Antibody variants against a Gemmatimonadota UBX domain-containing protein

The target was a UBX domain-containing protein from Gemmatimonadota, or possibly one domain of it. The antibody Fv sat on a basic patch formed by strands and an adjoining loop. All structures and binding outcomes here were predicted by computer, and none was measured.

Target sequence: MATQEPSILKKLLFRYDGAADSEKVKFTSAGGQDWQASLCLHSGTNPQSPRLLVMFRNRTRPKDPQRYTLVPPGYSKVPSEAAKQLSEDDLQKLLASSVEV

Starting Fv: VH: QVQLVESGGGVVRPGRSLRLSCAASGFTFSDYDFNWVRQAPGKGLEWVAYIDYIDGNEYYRDSVKGRFTISRDDSKNTLYLQMNSLRTEDTAVYYCAREPTRDIETGELQEAMDVWGLGTTVTVSS VL: DIVMTQSPLSLSVTPGEPASISCRSSQSVVFDETNSLLDWYLQKPGHSPQLLIYLYSKRASGVPDRFSGSGSGTEYTLKISRVEAEDVGVYYCMQNLQFPWTFGQGTKLEIK

A model of the two together, with the target as the first chain:
């Protein structure tokens, strides 16, 4: 993970932003703050093996940097279905292991 | 050149609705976040609502949540505030305000309401 | 909610003299190691508010250098080195670190 990834991530965020197939889920972090998880299918550098990406925004502190991680295997690759499969505890764990944009 | 102009204010009875508009010109509307801020007669400034440009997420002060809806139409360069179930406490001048993430001239982080509209007056009285 | 408390609420200043307005927040408004999300606005009589200072210490475009902002943590100050007649109005501090955004009560500045 290079520190230069912000420009690549902004490109991903631009495609992710406004994408009709993205799915947004609100949840509360373990620390009691309101968050939004945005799920979308990410092709990245491996288009034959797309991965489900989750972007996190702190809704209580919206100026904080966004965070992201890949969703582990075992969940649907359709964002709306994956959103139903991910519990609040699952999202809290993914948030805890996420990296800053 | 950069300009925000509010409209849609008026005098209404409690329980009625109004829709405020904020027409923008001179800048790329879709790149900015927006606020509504109000000021009751003889009082200070009070934040009402916020909408971001990335996701269109909406945020409200508690006293208007469920009654007011902020929205944006990027194709019309217009911000809206739909105000339902109006109360006398909602009487104020309503300002729209633009919020850049970065200063246009310097490119540095800004995060402040740098351009404000002229205001439109809402009076809710029996 | 972060409560913003200004003092004084009113001040009267001889032209050419300095003025100082303080703003205290009920919680830290520090954003990162160099920035606090604390702004200052001026509302001149009969006008809309205008941005003076953002990120606690940075002057907005077109704001004269006689205006300066400083502070840390929960305590912030707006200073005017030499007050001019055009500086009359109500000054507000404001935080946009966490929702809801909140303003101070305002400080009315008048010329003696």
């Amino acid at each position: 993970m290079a520190t230069q990834e912000p420009s690549i991530l902004k490109k991903l965020l631009f495609r992710y932003d406004g994408a009709a197939d993205s799915e947004k889920v609100k949840f509360t972090s373990a620390g009691g703050q309101d968050w939004q998880a945005s799920l979308c299918l990410h092709s990245g550098t491996n288009p034959q093996s797309p991965r489900l990406l989750v972007m996190f925004r702190n809704r209580t502190r919206p100026k904080d940097p966004q965070r992201y991680t890949l969703v582990p295997p075992g969940y649907s690759k359709v964002p709306s279905e994956a959103a139903k499969q991910l519990s609040e505890d699952d999202l809290q764990k993914l948030l805890a292991s996420s990296v800053e944009v | 050149q950069v300009q925000l102009v509010e409209s849609g204010g008026g005098v209404v009875r409690p329980g009625r609705s109004l829709r405020l508009s904020c027409a923008a010109s001179g800048f790329t509307f879709s790149d900015y976040d927006f606020n509504w801020v109000r000021q009751a007669p003889g009082k200070g400034l009070e934040w009402v609502a916020y909408i971001d440009y990335i996701d269109g997420n909406e945020y409200y002060r508690d006293s208007v949540k469920g009654r007011f809806t902020i929205s944006r139409d990027d194709s019309k360069n217009t911000l809206y505030l739909q105000m339902n179930s109006l109360r006398t406490e909602d009487t104020a001048v309503y300002y729209c305000a633009r919020e850049p993430t970065r200063d246009i001239e310097t490119g540095e982080l800004q995060e402040a309401m740098d351009v404000w509209g002229l205001g439109t007056t809402v009076t809710v009285s029996s | 909610d972060i409560v913003m408390t200004q003092s004084p609420l009113s001040l009267s200043v001889t032209p050419g003299e300095p003025a100082s307005i303080s703003c205290r927040s009920s919680q830290s408004v520090v954003f990162d190691e160099t920035n606090s999300l604390l702004d200052w606005y001026l509302q001149k009589p009969g006008h809309s508010p205008q941005l003076l200072i953002y990120l606690y210490s940075k002057r907005a475009s077109g704001v004269p250098d006689r205006f300066s902002g400083s502070g840390s943590g929960t305590e912030y100050t707006l200073k005017i080195s030499r007050v001019e007649a055009e500086d009359v109005g109500v000054y507000y501090c404001m935080q946009n670190l966490q929702f809801p955004w909140t303003f101070g009560q305002g400080t009315k500045l008048e010329i003696k």

HC and LC mark the binder's heavy and light chains, each numbered sequentially. At the start, CDR-H2 faced target Lys24, Gln36 and Arg57 on the strands and Arg59 in the loop. CDR-L3 followed that loop from Thr60 to Lys63, with CDR-H3 and CDR-L1 also meeting the lysine. Each mutant was made from the incumbent, the best design up to that point.

For the HC N57D mutant, binding was expected to be stronger than the starting design's. In CDR-H2, HC Asn57 had hydrogen-bonded to target Gln36. The aspartate instead formed salt bridges with target Arg57 and Arg59, and the pose shifted. Adding a negative charge beside the arginines with little change in size plausibly explained the gain in this background. This mutant became the incumbent.

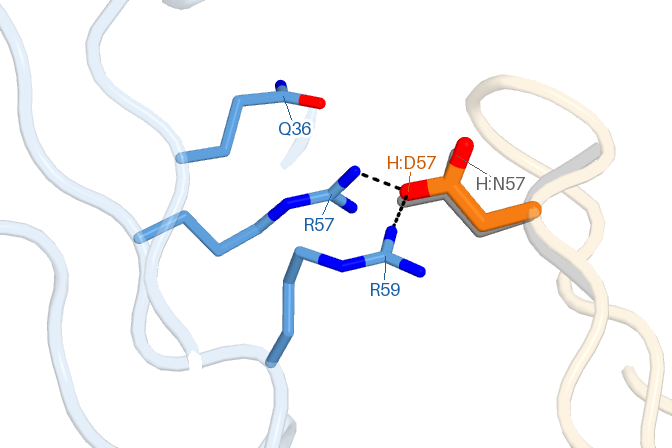
HC N57D with target Gln36, Arg57 and Arg59, showing the old side chain in gray (laid onto the new pose), the new one in orange and target residues in blue. Each close-up shows one of several predicted models, with close polar atoms joined by dashes; the description keeps to bonds found in a majority of the models.

In terms of predicted binding, HC I104P was neither a gain nor a loss. Neither isoleucine nor proline made a lasting target contact from this CDR-H3 position. The pose moved and HC Ile54 came to rest against target Lys10, without evident benefit, so the incumbent stayed.

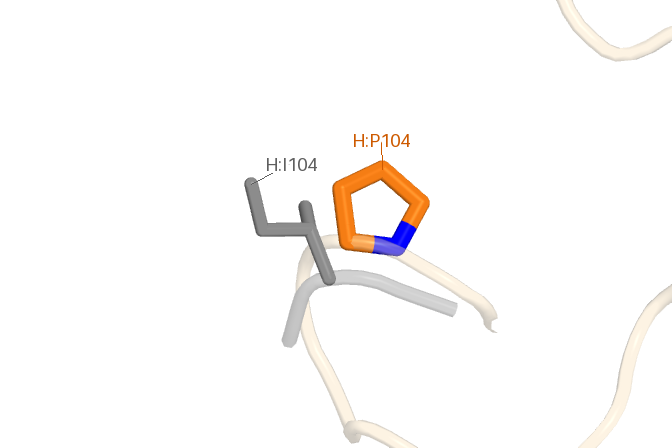
HC I104P, with no target residue near enough to draw.

Binding-wise, the mutant combining HC D57Y, I104L and E111R was predicted to be impaired. HC Tyr57 lay against target Arg59 but gave up the aspartate's salt bridges. In CDR-H3, HC Arg111 put a positive charge beside target Lys63, where glutamate had paired with it. In the shifted pose, HC Leu104 reached target Phe14, and HC Asp52 and Asp55 formed salt bridges with target Arg59. Charge repulsion was a reasonable suspect, though no mutation was isolated. All three were dropped.

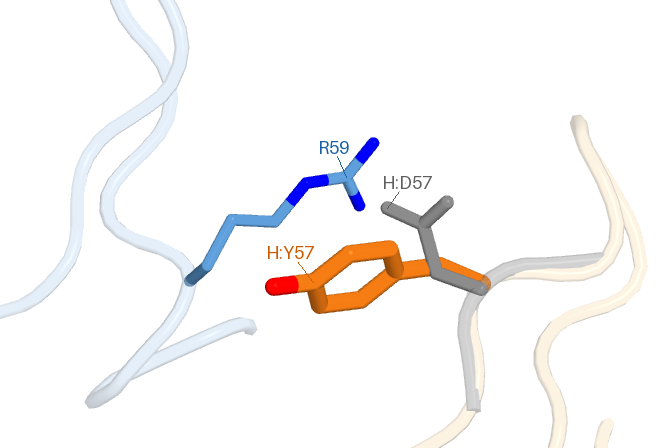
HC D57Y beside target Arg59.

Following HC Y50D, the modelled complex showed impaired binding, and the tyrosine was kept. Neither residue at this CDR-H2 position touched the target consistently, so the contacts did not explain the loss. The ring may have supported neighbouring binder loops in a way that a small, charged side chain could not.

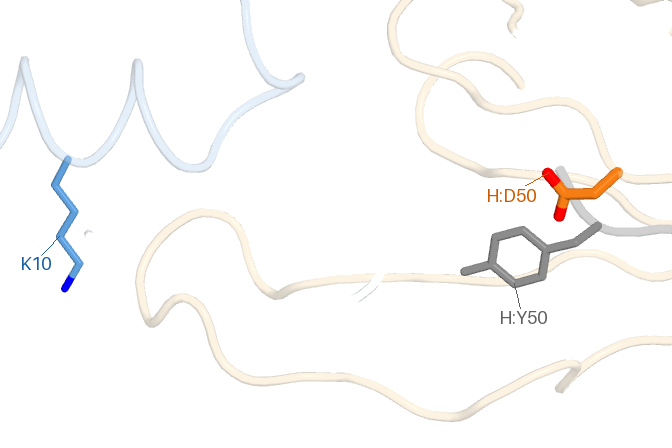
HC Y50D with target Lys10.

For the mutant carrying HC F27W, HC D57Q and LC F99I, binding was expected to be stronger than the incumbent's. HC Gln57 replaced the salt bridges to target Arg57 and Arg59 with hydrogen bonds to Gln36 and Arg59. HC position 27, in CDR-H1, had no stable contact before or after. In CDR-L3, LC Ile99 preserved both the packing against target Pro62 and the main-chain hydrogen bond with Thr60, which needs no particular side chain. The pose shifted, and HC Tyr59 gained contact with target Pro62. All three mutations were carried forward, with no way to divide the credit, but a charge at HC position 57 was evidently not essential.

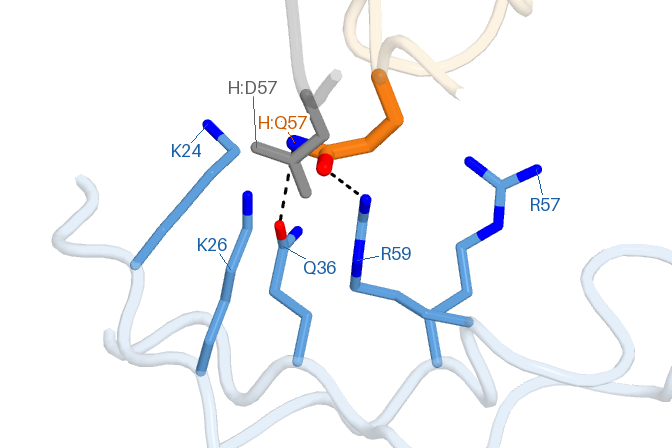
HC D57Q with target Lys24, Lys26, Gln36, Arg57 and Arg59.

In terms of computed binding, HC E111F was level with the incumbent and was not adopted. Phenylalanine kept the glutamate's packing against target Lys63 but lost its salt bridge, while LC Asn96 switched from packing against that lysine to a backbone hydrogen bond. Lysine has a long hydrocarbon stem that a ring can lie against, and HC Glu99 may have been enough to balance its charge.

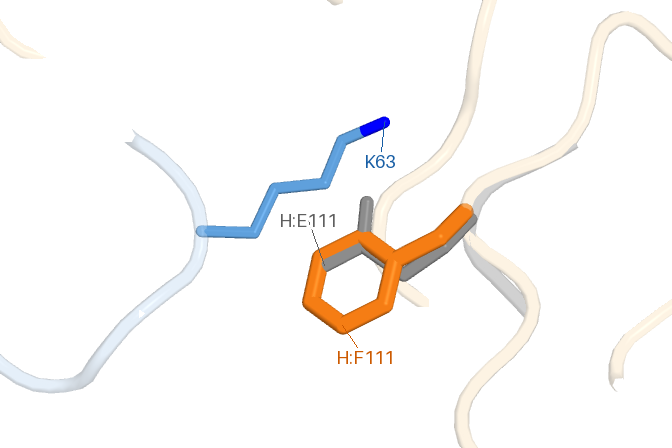
HC E111F beside target Lys63.

Binding-wise, the HC I104Y mutant was predicted to be essentially unchanged. In this incumbent, HC Ile104 rested against target Ala2, whereas the tyrosine found no regular partner as the pose moved. The contact near the target's N-terminus therefore seemed to matter little. Isoleucine stayed.

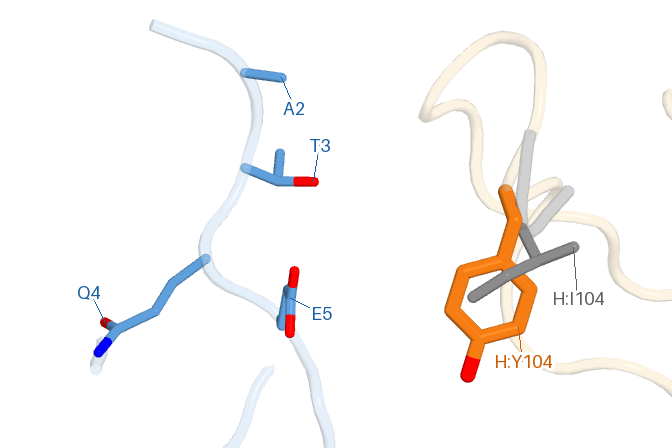
HC I104Y with target Ala2, Thr3, Gln4 and Glu5.

Following HC Y53K, HC P100T and LC L97Y, the modelled complex showed about the same binding. HC Tyr53 in CDR-H2 had only grazed target Ser7 and Lys10, and the lysine held no contact. Neither residue at HC position 100 in CDR-H3 engaged the target. LC Tyr97 in CDR-L3 kept the leucine's packing against target Arg61 and added a hydrogen bond to it, while HC Asp33 gained a salt bridge with target Lys63 in the altered pose. These extra polar contacts brought no net advantage, and the set was left behind.

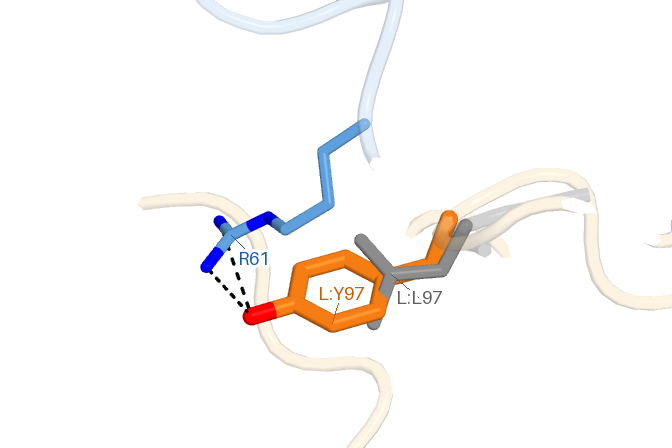
LC L97Y beside target Arg61.

For the HC Y32A mutant, binding was expected to be on par with the incumbent's. This CDR-H1 tyrosine had just brushed target Ala2, and alanine lost that touch. Again the target's N-terminus appeared to contribute little, and the incumbent stood.

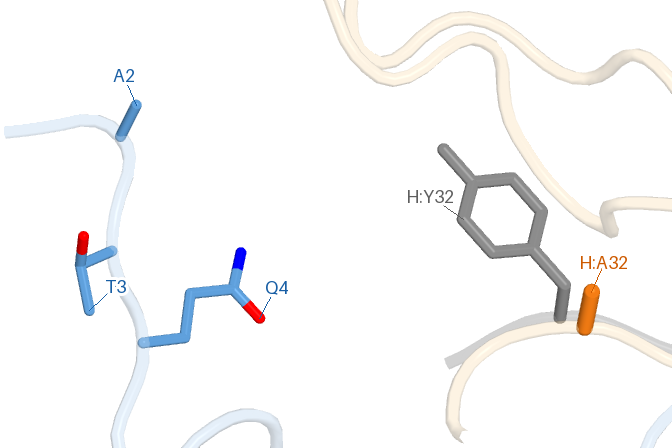
HC Y32A with target Ala2, Thr3 and Gln4.

In terms of predicted binding, combining HC D55P, HC Y59W and LC V30S was neither a gain nor a loss. In CDR-H2, proline removed HC Asp55's hydrogen bond to target Gln36 and its salt bridge with Arg57. HC Trp59 covered target Arg59 and Pro62 as tyrosine had, and added a hydrogen bond to the Arg59 backbone. LC Ser30 in CDR-L1 lost a glancing contact with target Arg61. As the pose shifted, HC Arg102 reached target Pro65 and the Lys63 backbone, while LC Asn96 stopped packing against that lysine. Gains and losses may have cancelled, and none of the mutations was kept.

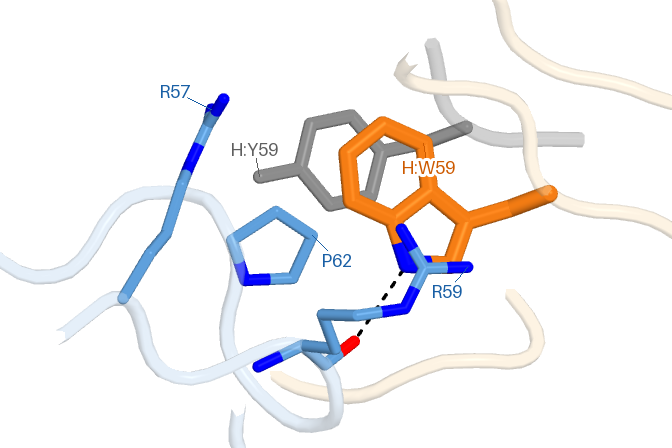
HC Y59W with target Arg57, Arg59 and Pro62.

Binding-wise, the mutant with HC Q57N, LC Q98Y and LC W101F was predicted to be improved. HC Asn57, the starting residue, kept the hydrogen bond to target Gln36 but not the one to Arg59. In CDR-L3, LC Tyr98 retained the glutamine's contact with target Thr60 and also lay against Arg61 and hydrogen-bonded to it. LC Phe101 stayed on target Pro62 but lacked the tryptophan's contact with Lys63, and LC Asn96 traded packing against that lysine for a backbone hydrogen bond. Tyrosine suits arginine by offering both a flat face and a hydroxyl, but the gain belonged to the three mutations together. This mutant became the incumbent.

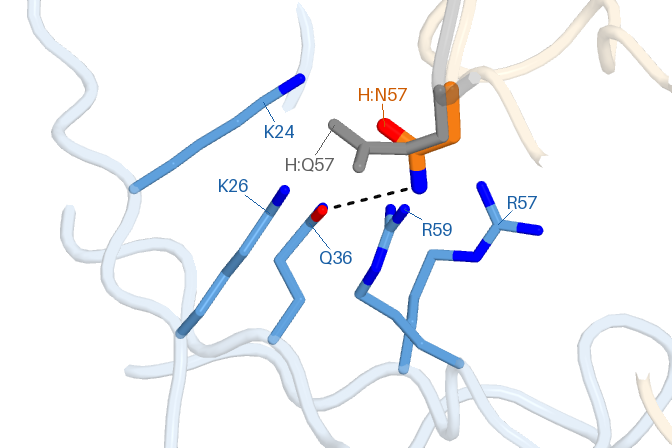
HC Q57N with target Lys24, Lys26, Gln36, Arg57 and Arg59.

Following HC E99D, HC E111F and LC Y98Q, the modelled complex showed roughly unchanged binding. The shorter HC Asp99 in CDR-H3 still formed a salt bridge with target Lys63, and HC Phe111 lay against the lysine as glutamate had. LC Gln98 kept target Thr60 but let go of Arg61. Target Lys63 also gained packing from HC Tyr50 and lost its hydrogen bond with LC Asn96. LC Tyr98 was thus dispensable in this combination, a reason not to credit it alone for the previous gain. The incumbent was retained.

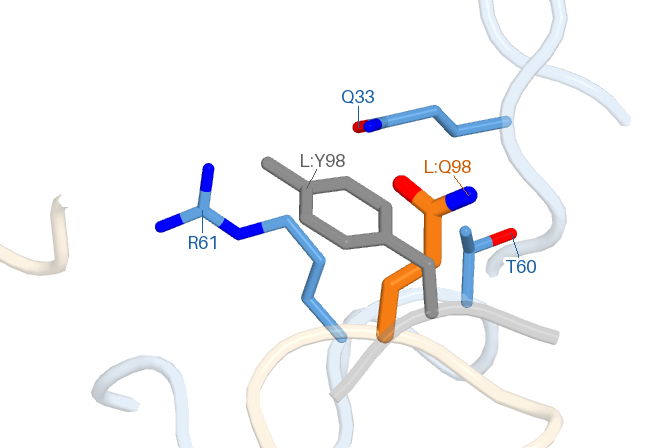
LC Y98Q with target Gln33, Thr60 and Arg61.

For the HC Y59L mutant, binding was expected to be weaker than the incumbent's. Leucine still touched target Arg59 and Pro62, but the surroundings changed. HC Tyr50 came off target Pro62, HC Asp55 exchanged its hydrogen bond to target Gln36 for contacts with Lys24, and LC Asn96 lost its bond to target Lys63. A broad aromatic ring probably seated the target loop better, which would also fit the tolerance of tryptophan in the earlier triple mutant. Tyrosine stayed.

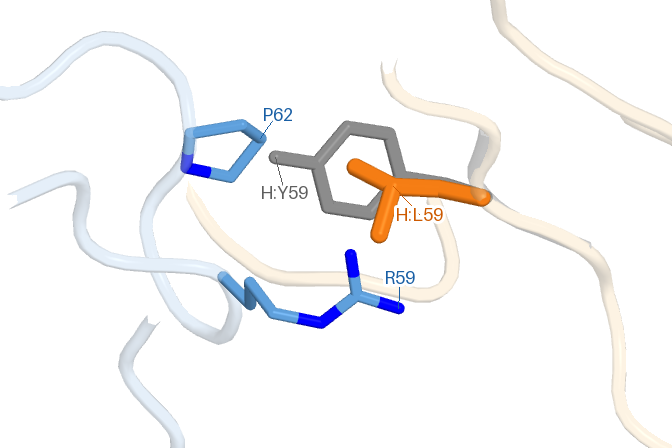
HC Y59L with target Arg59 and Pro62.

In terms of computed binding, HC D55E with HC E99D and LC Y98Q was a step backward. The longer HC Glu55 still hydrogen-bonded to target Gln36 and reached Leu13, Lys24 and Ser38, but lost the salt bridge with Arg57. HC Asp99 again paired with target Lys63, LC Gln98 again gave up target Arg61, and LC Asn96 lost its backbone bond. New contacts elsewhere, including a salt bridge from HC Asp74 to target Lys10, did not compensate. Since HC E99D and LC Y98Q had been tolerated alongside HC E111F, suspicion fell on HC D55E, though the comparison was imperfect. The set was discarded.

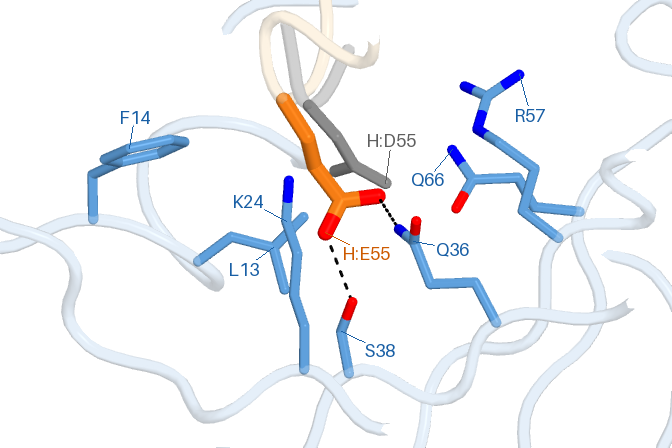
HC D55E with target Leu13, Phe14, Lys24, Gln36, Ser38, Arg57 and Gln66.

Binding-wise, the mutant with HC I54T, LC N96Y and LC L97E was predicted to be impaired. HC Thr54 in CDR-H2 hydrogen-bonded to target Arg57, where isoleucine had packed. In CDR-L3, LC Tyr96 leaned on target Lys63 in place of the backbone hydrogen bond, and LC Glu97 added a salt bridge to the existing packing against target Arg61. The pose shifted and other hydrogen bonds formed, but HC Asp55 lost target Gln36 and Arg57, and HC Glu111 came off target Lys63. The new contacts may have been worth less than those they displaced. None of these mutations was carried forward.

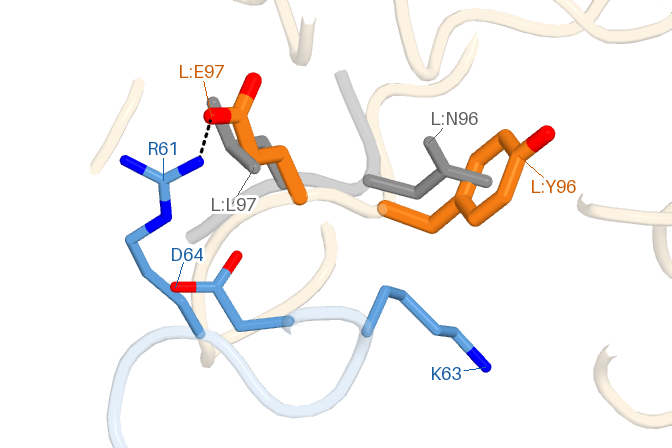
LC L97E and LC N96Y with target Arg61, Lys63 and Asp64.

The best design overall was the incumbent produced by HC Q57N, LC Q98Y and LC W101F. With HC position 57 back at asparagine, it differed from the start by HC F27W and LC Q98Y, F99I and W101F. Its predicted binding was far better than the starting design's, with moderate confidence in the modelled interface.

Final Fv: VH: QVQLVESGGGVVRPGRSLRLSCAASGWTFSDYDFNWVRQAPGKGLEWVAYIDYIDGNEYYRDSVKGRFTISRDDSKNTLYLQMNSLRTEDTAVYYCAREPTRDIETGELQEAMDVWGLGTTVTVSS VL: DIVMTQSPLSLSVTPGEPASISCRSSQSVVFDETNSLLDWYLQKPGHSPQLLIYLYSKRASGVPDRFSGSGSGTEYTLKISRVEAEDVGVYYCMQNLYIPFTFGQGTKLEIK

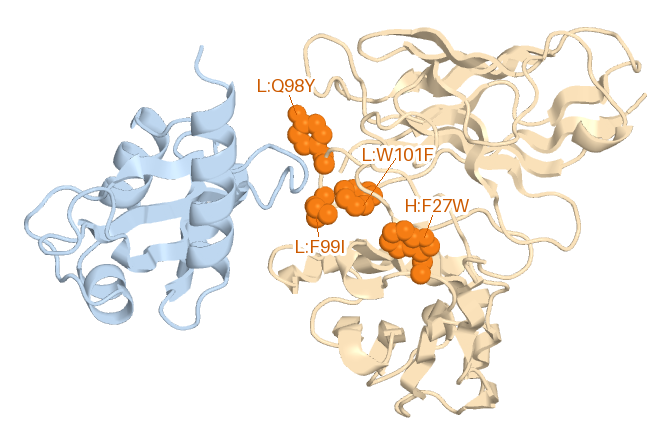
The whole final complex, with the target in pale blue, the binder in pale orange and side chains that differ from the start as orange spheres.

On the strand side of this target, the predictions favored short acids at HC positions 52 and 55 to pair with target Arg57, with HC Ile54 packed alongside. HC Asp55 and Asn57 supplied hydrogen bonds to target Gln36. HC position 57 suited a modest polar side chain: aspartate beat asparagine in the only direct comparison, yet glutamine and asparagine each appeared in improved combinations. Aromatic rings were preferred at HC position 59, over target Arg59 and Pro62, and at HC position 50, which also met Pro62 in the final design.

Along the target loop, the favored design placed LC Leu97 and Tyr98 against Arg61, the LC Ile99 backbone against Thr60, and the hydrophobic side chains of LC Ile99 and Phe101 against Pro62. Target Lys63 received an acid from HC position 99, a backbone hydrogen bond from LC Asn96, and packing from HC Glu111, LC Phe31 and LC Leu37. Single mutations at HC positions 32 and 104 made little difference. The predictions argued against aspartate at HC position 50 and leucine at HC position 59. More tentatively, because the evidence came from combined mutations, they also disfavored a positive charge beside target Lys63, a longer acid at HC position 55 and a bulky ring at LC position 96.